# A nanobody interface on a putative bacterial phosphohistidine phosphatase

A cysteine, the only one in the binding site, lies on a strand of this putative bacterial phosphohistidine phosphatase, beside helices that expose both charged and nonpolar side chains. All structures described here, and all gains, losses and ties in binding, are computed rather than measured.

Target sequence: MPASDSVDLFLFRHGIAAERDHGQDHPDRPLTLRGVQRTLAVANRLRALGYRADQILCSPYRRAAETADLAVQAGLASQARIESTLAPGRDPRPLLRSLHGRCLLVGHEPDLSALAAALIGAAPGSLRLRKAGFCHLRWDALLDDPFGHAELQALLKPRLLIPCSD

Starting nanobody sequence: EVQLVESGGGVVQPGGSLRLSCAASGFTLSSYNMYWYRQAAGIERELIASILSDGITKYADSVKGRFTISRDNSENTMYLQMNSLRAEDTGLYYCVKGAYDGVSLTFGPPVWGQGTLVTVSS

Co-folded model of the target and the binder:
Amino acid sequence: MPASDSVDLFLFRHGIAAERDHGQDHPDRPLTLRGVQRTLAVANRLRALGYRADQILCSPYRRAAETADLAVQAGLASQARIESTLAPGRDPRPLLRSLHGRCLLVGHEPDLSALAAALIGAAPGSLRLRKAGFCHLRWDALLDDPFGHAELQALLKPRLLIPCSD
Amino acid sequence: EVQLVESGGGVVQPGGSLRLSCAASGFTLSSYNMYWYRQAAGIERELIASILSDGITKYADSVKGRFTISRDNSENTMYLQMNSLRAEDTGLYYCVKGAYDGVSLTFGPPVWGQGTLVTVSS
């Protein structure tokens, strides 16, 4: 089989996490139960819509790793890997220049939406991901630098993907 | 080899109680987030309870106050105590090992048990 001629990048913001303890944004804050349930429901819906990734990379923060674990439980990919450049405030741009195939990134706002905006050449702040929100971007695999050259395929809020419960 | 074996299901009248067991082998149960799912006929699986590796427990609203998840690390076994059972609790109950252990750089896939049947008949 010839190699894919496109890169498909999926951005998945971590689900709803426990509130900060004494105002601290601690890396070990887990998902809440509602966060687990909504994140799993979104991931199952994405799978039912046909989304698949060859790899999942996630921030080392607990809420992001737990979100990636739920994405694996839903079958979006067979495994996930910790990627330190997805931690809040770190720079994943070199990673993106080396991607091929279909890749799901699990990370944080505002970093994910800033990355998406830069990839499609949009002004900062043009896009926003909700918790457990999803964005699909695509670019030509032959490009040396995808920034400014990606096409936005989807930007999906959880309430567009899963039914509202009572 | 990683395995999960559920047991303790059966037939019970409304208002009754059951205790489900999930015996784990091939891994240390307390190192992972562990989950109970249930599935009624014709319905998608429902996550009903979890016990995180640090011992935090969480419950779906449909079972909160009636069900208690616990584990015994010396037996490498997770439990679901189900009290005040209702007809809508009928279904196949699965235990699930989450893949993330807090230390591994690569994780997946999760492991599912085969399930144990709970029937609440009026």

Numbering is sequential along each chain and follows no antibody scheme. Each candidate is built from, and compared with, the working design, meaning the best one so far.

## CDR3 and the flanks of CDR2

The first candidate carries L105Y+T106L in CDR3. Binder Leu105 lies against target Ile82 and shares a backbone hydrogen bond with it, while Thr106 rests on target Gln79. Predicted binding is about the same, and the starting design stays. Tyr105 keeps both interactions, and Leu106 reaches target Arg81 as well as Gln79. A bond between backbones needs no particular side chain, which may explain the tolerance.

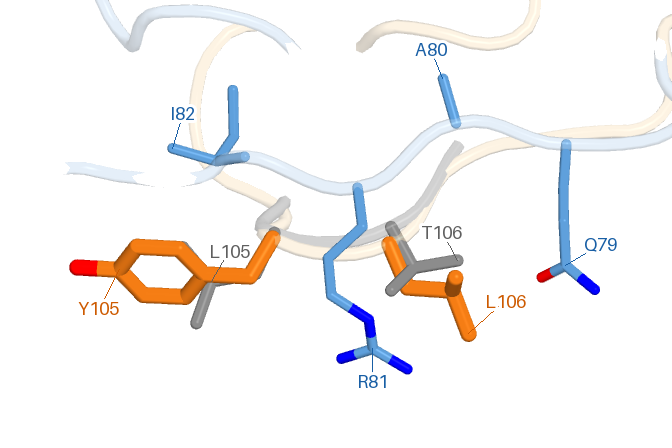
L105Y+T106L, with old side chains in gray, new ones in orange, and target Gln79, Ala80, Arg81 and Ile82 in blue. Each close-up shows one of several predicted models, with close polar atoms joined by dashes; the text goes by what most predictions agree on, which may be fewer bonds.

Y59F removes the hydroxyl from a CDR2 tyrosine that only grazes target Leu33. The prediction is essentially unchanged, and the replacement is not kept. Phe59 makes the same marginal contact, so the hydroxyl seems to contribute little.

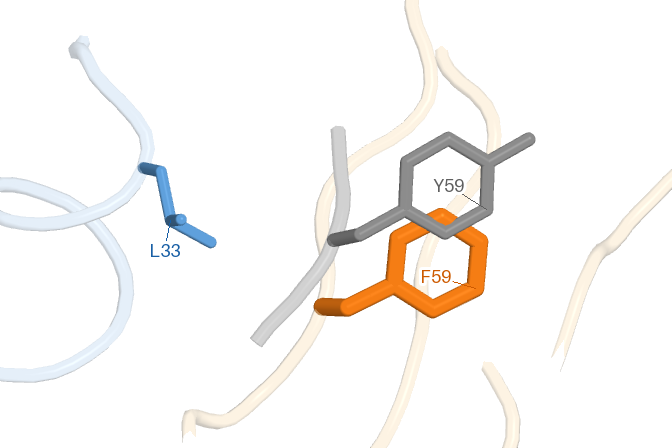
Y59F beside target Leu33.

Y100K replaces a CDR3 tyrosine that lies on target Ala65 and Asp69, its backbone hydrogen-bonded to the aspartate. This candidate is predicted to bind much more weakly. It cannot be placed reliably, so its contacts are unknown. Although lysine could in principle pair with an aspartate, it probably cannot substitute for the ring's broad packing surface.

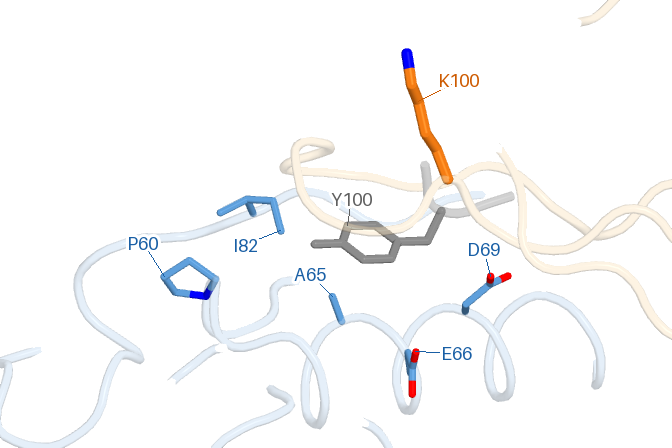
Y100K overlaid on the earlier pose, near target Ala65, Glu66, Asp69 and Ile82.

L52R+L105I changes two binder leucines: Leu52, which brushes target Pro30 and Arg62, and Leu105, which sits on target Ile82. The result is a large predicted loss, with no dependable pose. Repulsion between the new arginine and target Arg62 is plausible, but the effects of the two replacements cannot be separated.

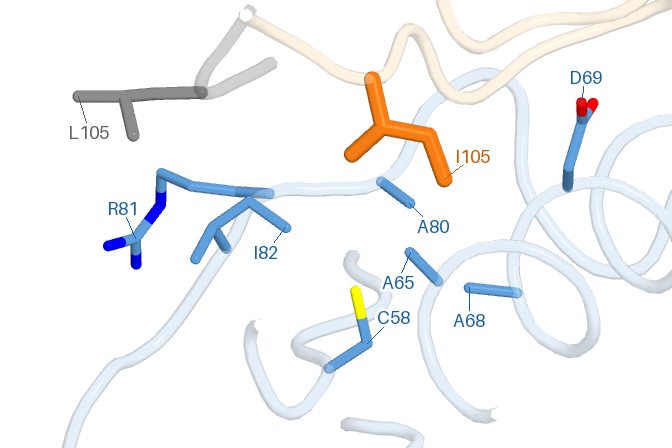
L105I overlaid on the earlier pose, with target residues including Cys58, Ala80, Arg81 and Ile82.

G108L adds a side chain to a CDR3 glycine that lightly touches target Val72, Ser78 and Gln79. Predicted binding is much weaker, and no reliable arrangement of the complex emerges. The loop may lack room for leucine, or may need a backbone shape that glycine adopts most easily.

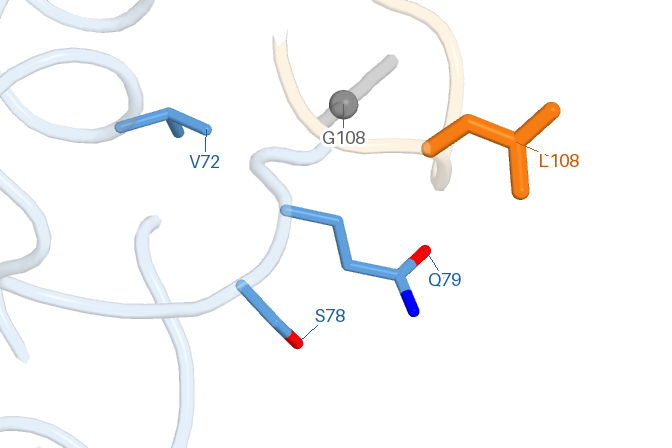
G108L overlaid on the earlier pose, near target Val72, Ser78 and Gln79.

L105G removes the binder side chain that rests on target Ile82. Predicted binding hardly moves, and Leu105 is retained. Gly105 only skims Ile82, and binder Phe107 loses its backbone hydrogen bond to target Ala80. Elsewhere, binder Tyr35 and Lys58 gain hydrogen bonds to target Gln73 and the Thr32 backbone, respectively. These changes may offset one another, leaving the leucine side chain dispensable.

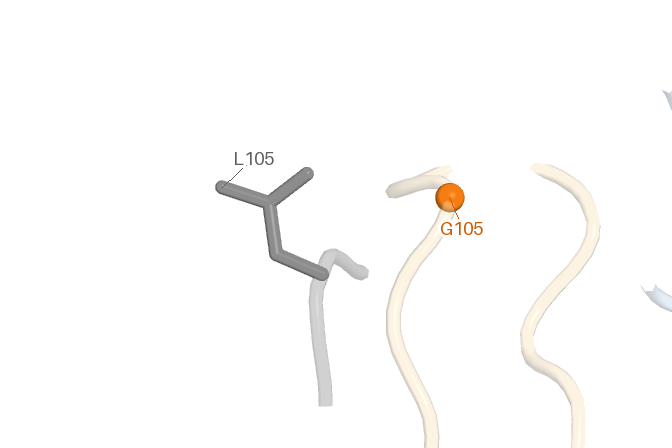
L105G, with the old binder overlaid on the new pose and no target residue near enough to draw.

## CDR2 at target Leu33

K58L replaces a CDR2 lysine that lies along target Thr32 and Leu33 and donates a hydrogen bond to the target's Leu31 backbone. The candidate is predicted to bind much more tightly and becomes the working design. Leu58 gives up the hydrogen bond and settles against target Leu33 and Val36. This nonpolar patch probably suits leucine better than lysine, whose charge is costly to withdraw from water.

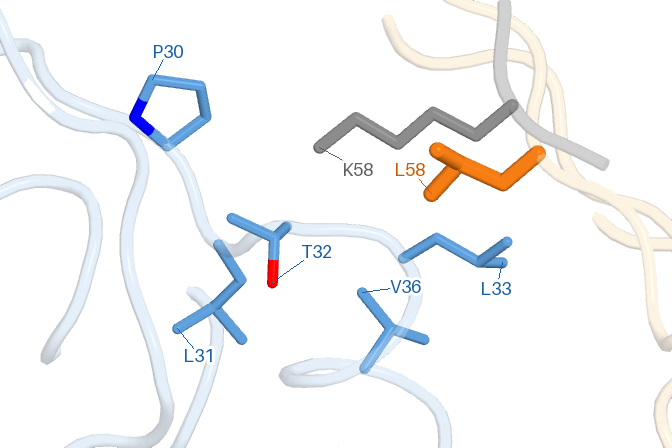
K58L with target Pro30, Leu31, Thr32, Leu33 and Val36.

## Around the helix from target Arg62 to Gln73

G98A adds a methyl group to a CDR3 glycine in faint contact with target Asp69 and Gln73. Predicted binding is weaker. Ala98 still grazes Asp69, but binder Pro110 no longer rests on target Val72. Even this small addition may push the loop out of its preferred shape.

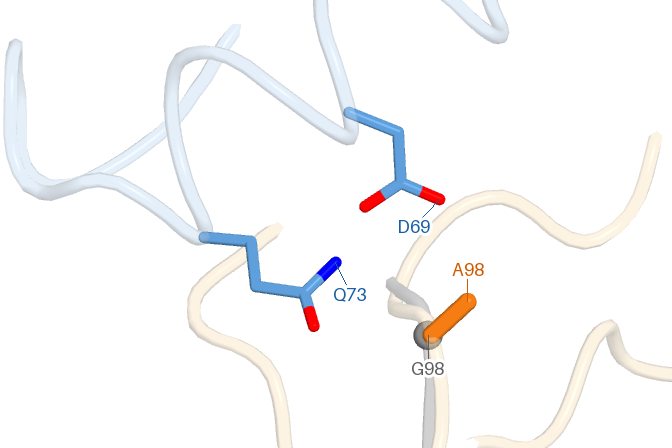
G98A near target Asp69 and Gln73.

G108V returns to the binder glycine beside target Val72, Ser78 and Gln79. This candidate is predicted to bind more weakly. Val108 brushes only Ser78, and binder Thr106 comes away from target Gln79. As with leucine, the result suggests that this position needs glycine's small size or flexibility.

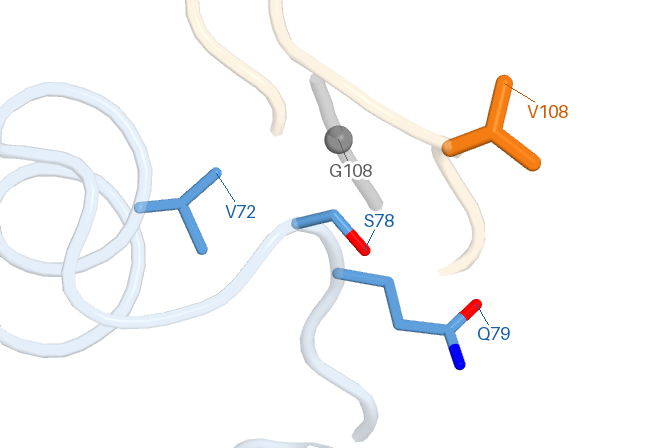
G108V near target Val72, Ser78 and Gln79.

Y35Q+S53W alters CDR1 Tyr35, which lies against target Gln73, and CDR2 Ser53, which scarcely reaches target Arg62. The pair gives a predicted gain, and both replacements join Leu58 in the working design. Trp53 now rests on Arg62, whereas Gln35 only skims target Val36, Leu70 and Gln73. Binder Leu47 gains a backbone hydrogen bond to target Gln37, and binder Leu105 loses its hold on target Ile82. An indole ring is a good partner for arginine, but neither replacement is tested alone, so the credit belongs to the pair.

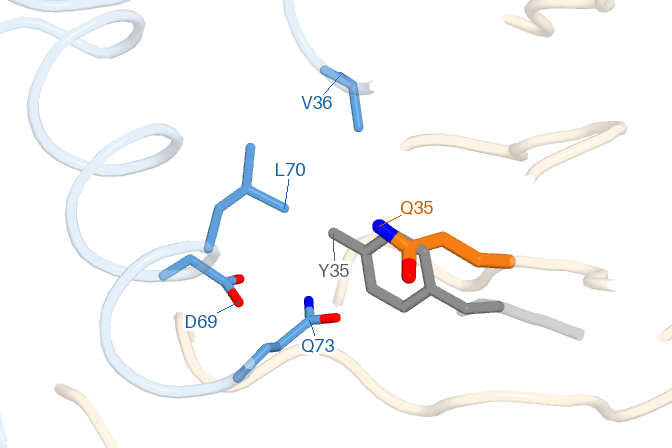
Y35Q with target Val36, Asp69, Leu70 and Gln73.

## Binder positions 58 and 59

Y59H puts a smaller, more polar ring where binder Tyr59 grazes target Leu33. Predicted binding is about level, and tyrosine stays. His59 is just as peripheral, which fits the earlier indifference to phenylalanine.

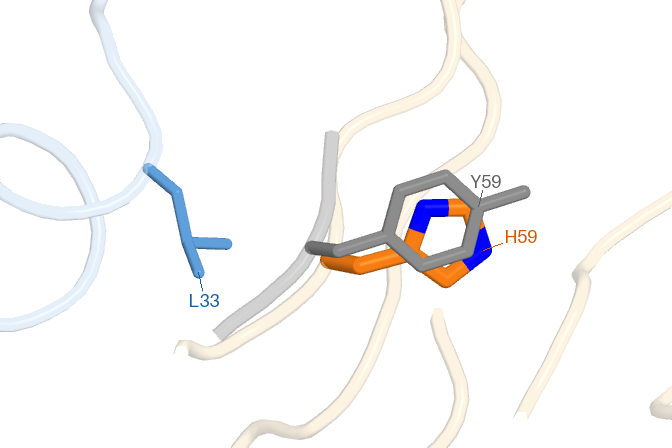
Y59H beside target Leu33.

L58K restores the original lysine in place of the binder leucine lying on target Leu33. A large predicted loss follows, and the nanobody can no longer be positioned with confidence. The preference for leucine thus persists alongside Gln35 and Trp53, presumably because the patch is nonpolar.

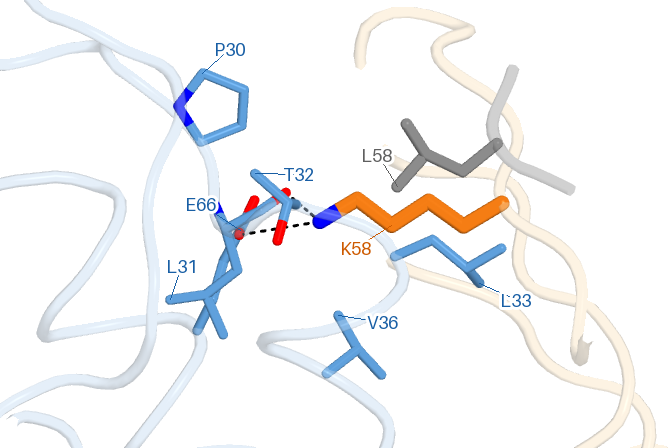
L58K with target residues including Leu31, Thr32, Leu33 and Val36.

## CDR3 between the target's helix and strands

L105F+F107E changes binder Leu105, now only just touching target Ile82, and binder Phe107, which nestles among target Cys58, Ala65, Ala68, Asp69, Ala80 and Arg81. Predicted binding is much weaker. The pose shifts so that Phe105 occupies most of the vacated pocket, leaving Glu107 at the edge of Ile82. The pocket appears to favor an aromatic ring over a carboxylate, yet filling it from another loop position does not rescue the design.

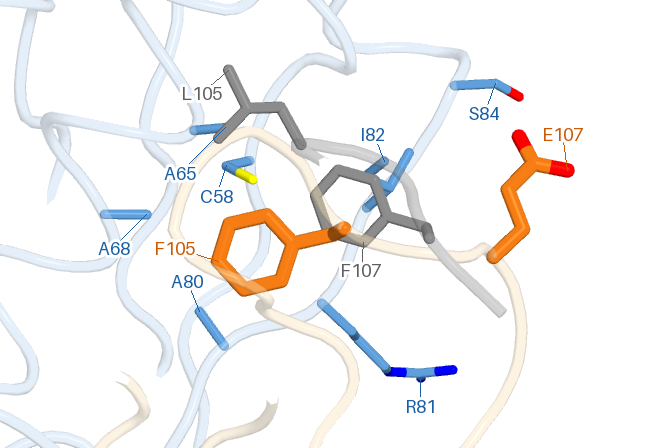
L105F+F107E, with the old binder overlaid on the new pose, near target Cys58, Ala65, Ala68, Ala80 and Ile82.

P110A replaces the CDR3 proline resting on target Val72 and Gln73. There is no appreciable predicted change, and proline is kept. Ala110 touches both only lightly, while binder Gln35 gains a hydrogen bond to Gln73 and binder Val96 moves against the same residue. These adjustments may compensate for the lost packing.

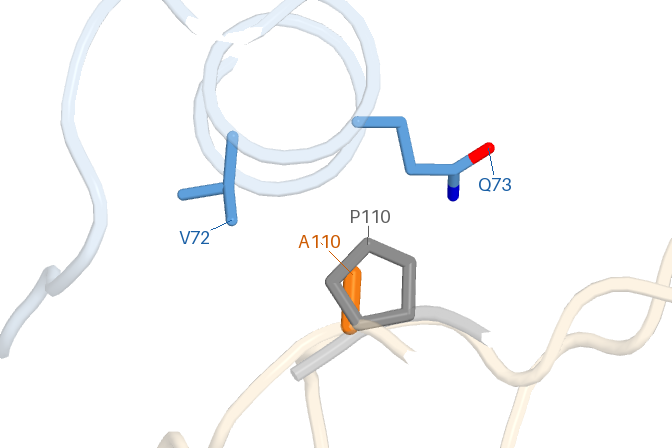
P110A near target Val72 and Gln73.

A99H+F107N replaces binder Phe107, in its pocket at target Cys58, together with binder Ala99, which contacts target Asp69 and Val72 and bonds to Asp69 through its backbone. The candidate is predicted to bind much more weakly. His99 preserves those contacts and adds a hydrogen bond to Asp69, but Asn107 leaves the pocket for target Gln79. Loss of the buried ring is the likelier cause, although the histidine may also contribute.

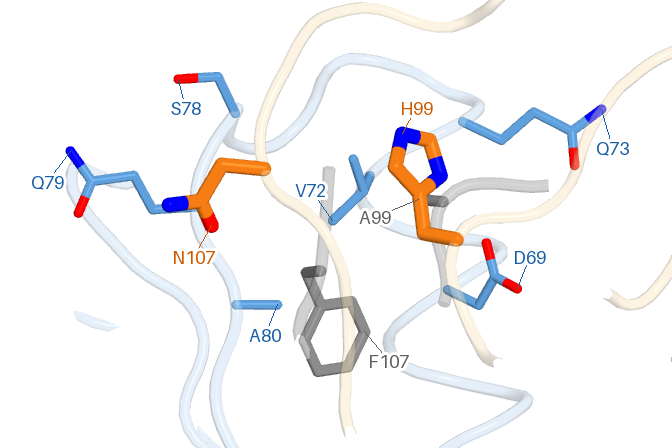
A99H+F107N, with the old binder overlaid on the new pose, near target Asp69, Val72, Gln79 and Ala80.

## CDR2 at target Leu33 and Arg62

L58I exchanges the binder leucine on target Leu33 for its isomer. The predicted loss is large. Ile58 contacts target Val36 instead, and the pose shifts: binder Asn33 switches its hydrogen bond from target Glu66 to Asp69, and binder Tyr37 leaves target Leu40. Nonpolar character alone is apparently insufficient, and isoleucine's branch next to the backbone probably fits this surface poorly.

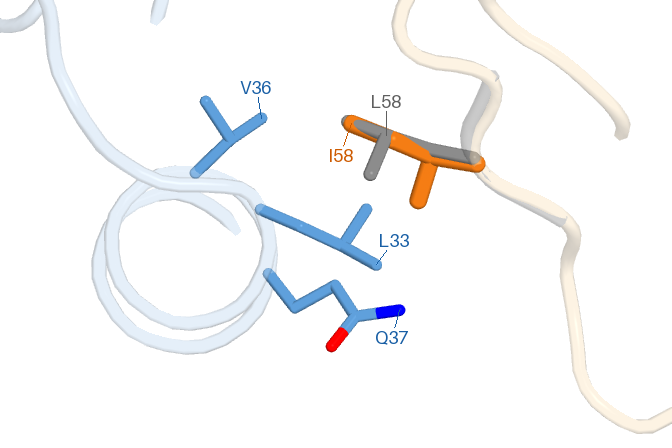
L58I, with the old binder overlaid on the new pose, near target Leu33, Val36 and Gln37.

L52R+W53D introduces charges where binder Leu52 lies on target Pro30 and binder Trp53 on target Arg62. Predicted binding is far weaker. Arg52 keeps the proline contact but brings its positive charge close to Arg62. Asp53 forms a salt bridge with Arg62, while binder Asp54 loses its own. The candidate therefore seems to trade one salt bridge for another while adding repulsion and giving up the tryptophan's packing.

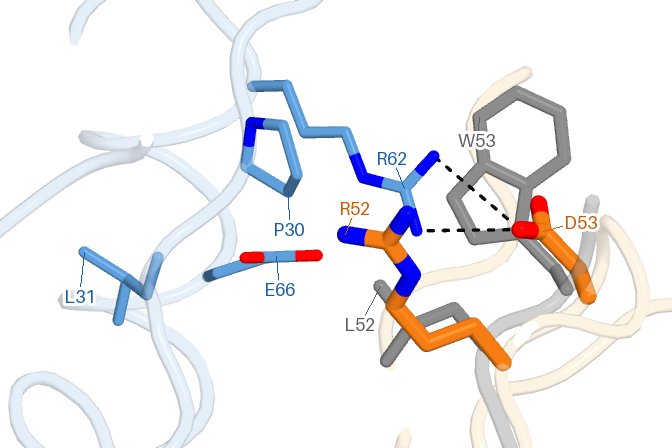
L52R+W53D with target Pro30, Leu31, Arg62 and Glu66.

## The start of CDR3

G98H+A99K enlarges binder Gly98, which brushes target Asp69 and Gln73, and binder Ala99, which sits on target Val72 and Asp69 with a backbone hydrogen bond to the latter. This candidate is predicted to bind much more weakly and yields no trustworthy pose. Crowding against the helix would agree with the G98A result, but there are no contacts to confirm it or to apportion the loss.

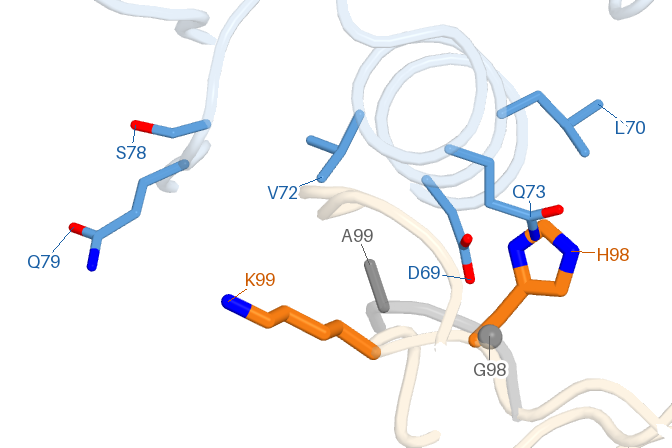
G98H+A99K overlaid on the earlier pose, near target Asp69, Leu70, Val72 and Gln73.

## The interface as a whole

The best design overall carries Y35Q+S53W+K58L. It is predicted to bind much more tightly than the starting nanobody, and its interface is modelled with confidence.

Final nanobody sequence: EVQLVESGGGVVQPGGSLRLSCAASGFTLSSYNMQWYRQAAGIERELIASILWDGITLYADSVKGRFTISRDNSENTMYLQMNSLRAEDTGLYYCVKGAYDGVSLTFGPPVWGQGTLVTVSS

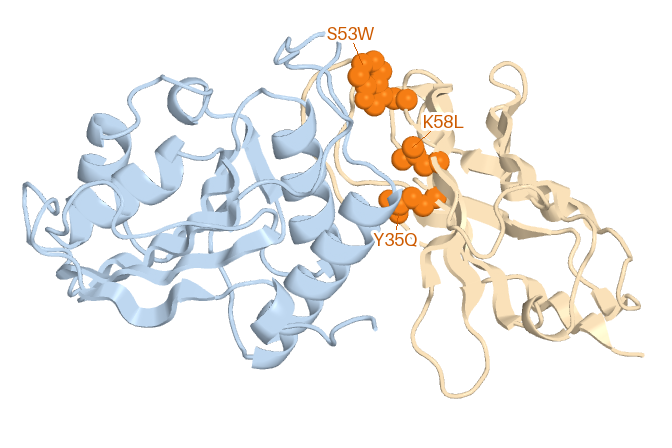
The final complex, with the target in pale blue, the binder in pale orange and the side chains changed by Y35Q+S53W+K58L as orange spheres.

In CDR3, the predictions favor aromatic side chains at two positions: Phe107 in the pocket around target Cys58, Ala65, Ala68 and Ala80, and Tyr100 over target Ala65 and Asp69. The case for Phe107 rests on its contacts and on paired replacements. Target Asp69 accepts backbone hydrogen bonds from binder positions 99 and 100, and glycine is preferred at binder positions 98 and 108.

In CDR2, the predictions favor leucine specifically at position 58, against target Leu33. Around target Arg62 they favor an uncharged Leu52, the Asp54 salt bridge and the large ring of Trp53, whose benefit is seen only together with binder Gln35. Binder positions 59, 105, 106 and 110 tolerate some replacements without a predicted gain.

The predictions argue against lysine or isoleucine at binder position 58, lysine at 100, and added bulk at 98 or 108. Less directly, they also disfavor polar or charged residues at 107 and a positive charge at 52, next to the target's arginine.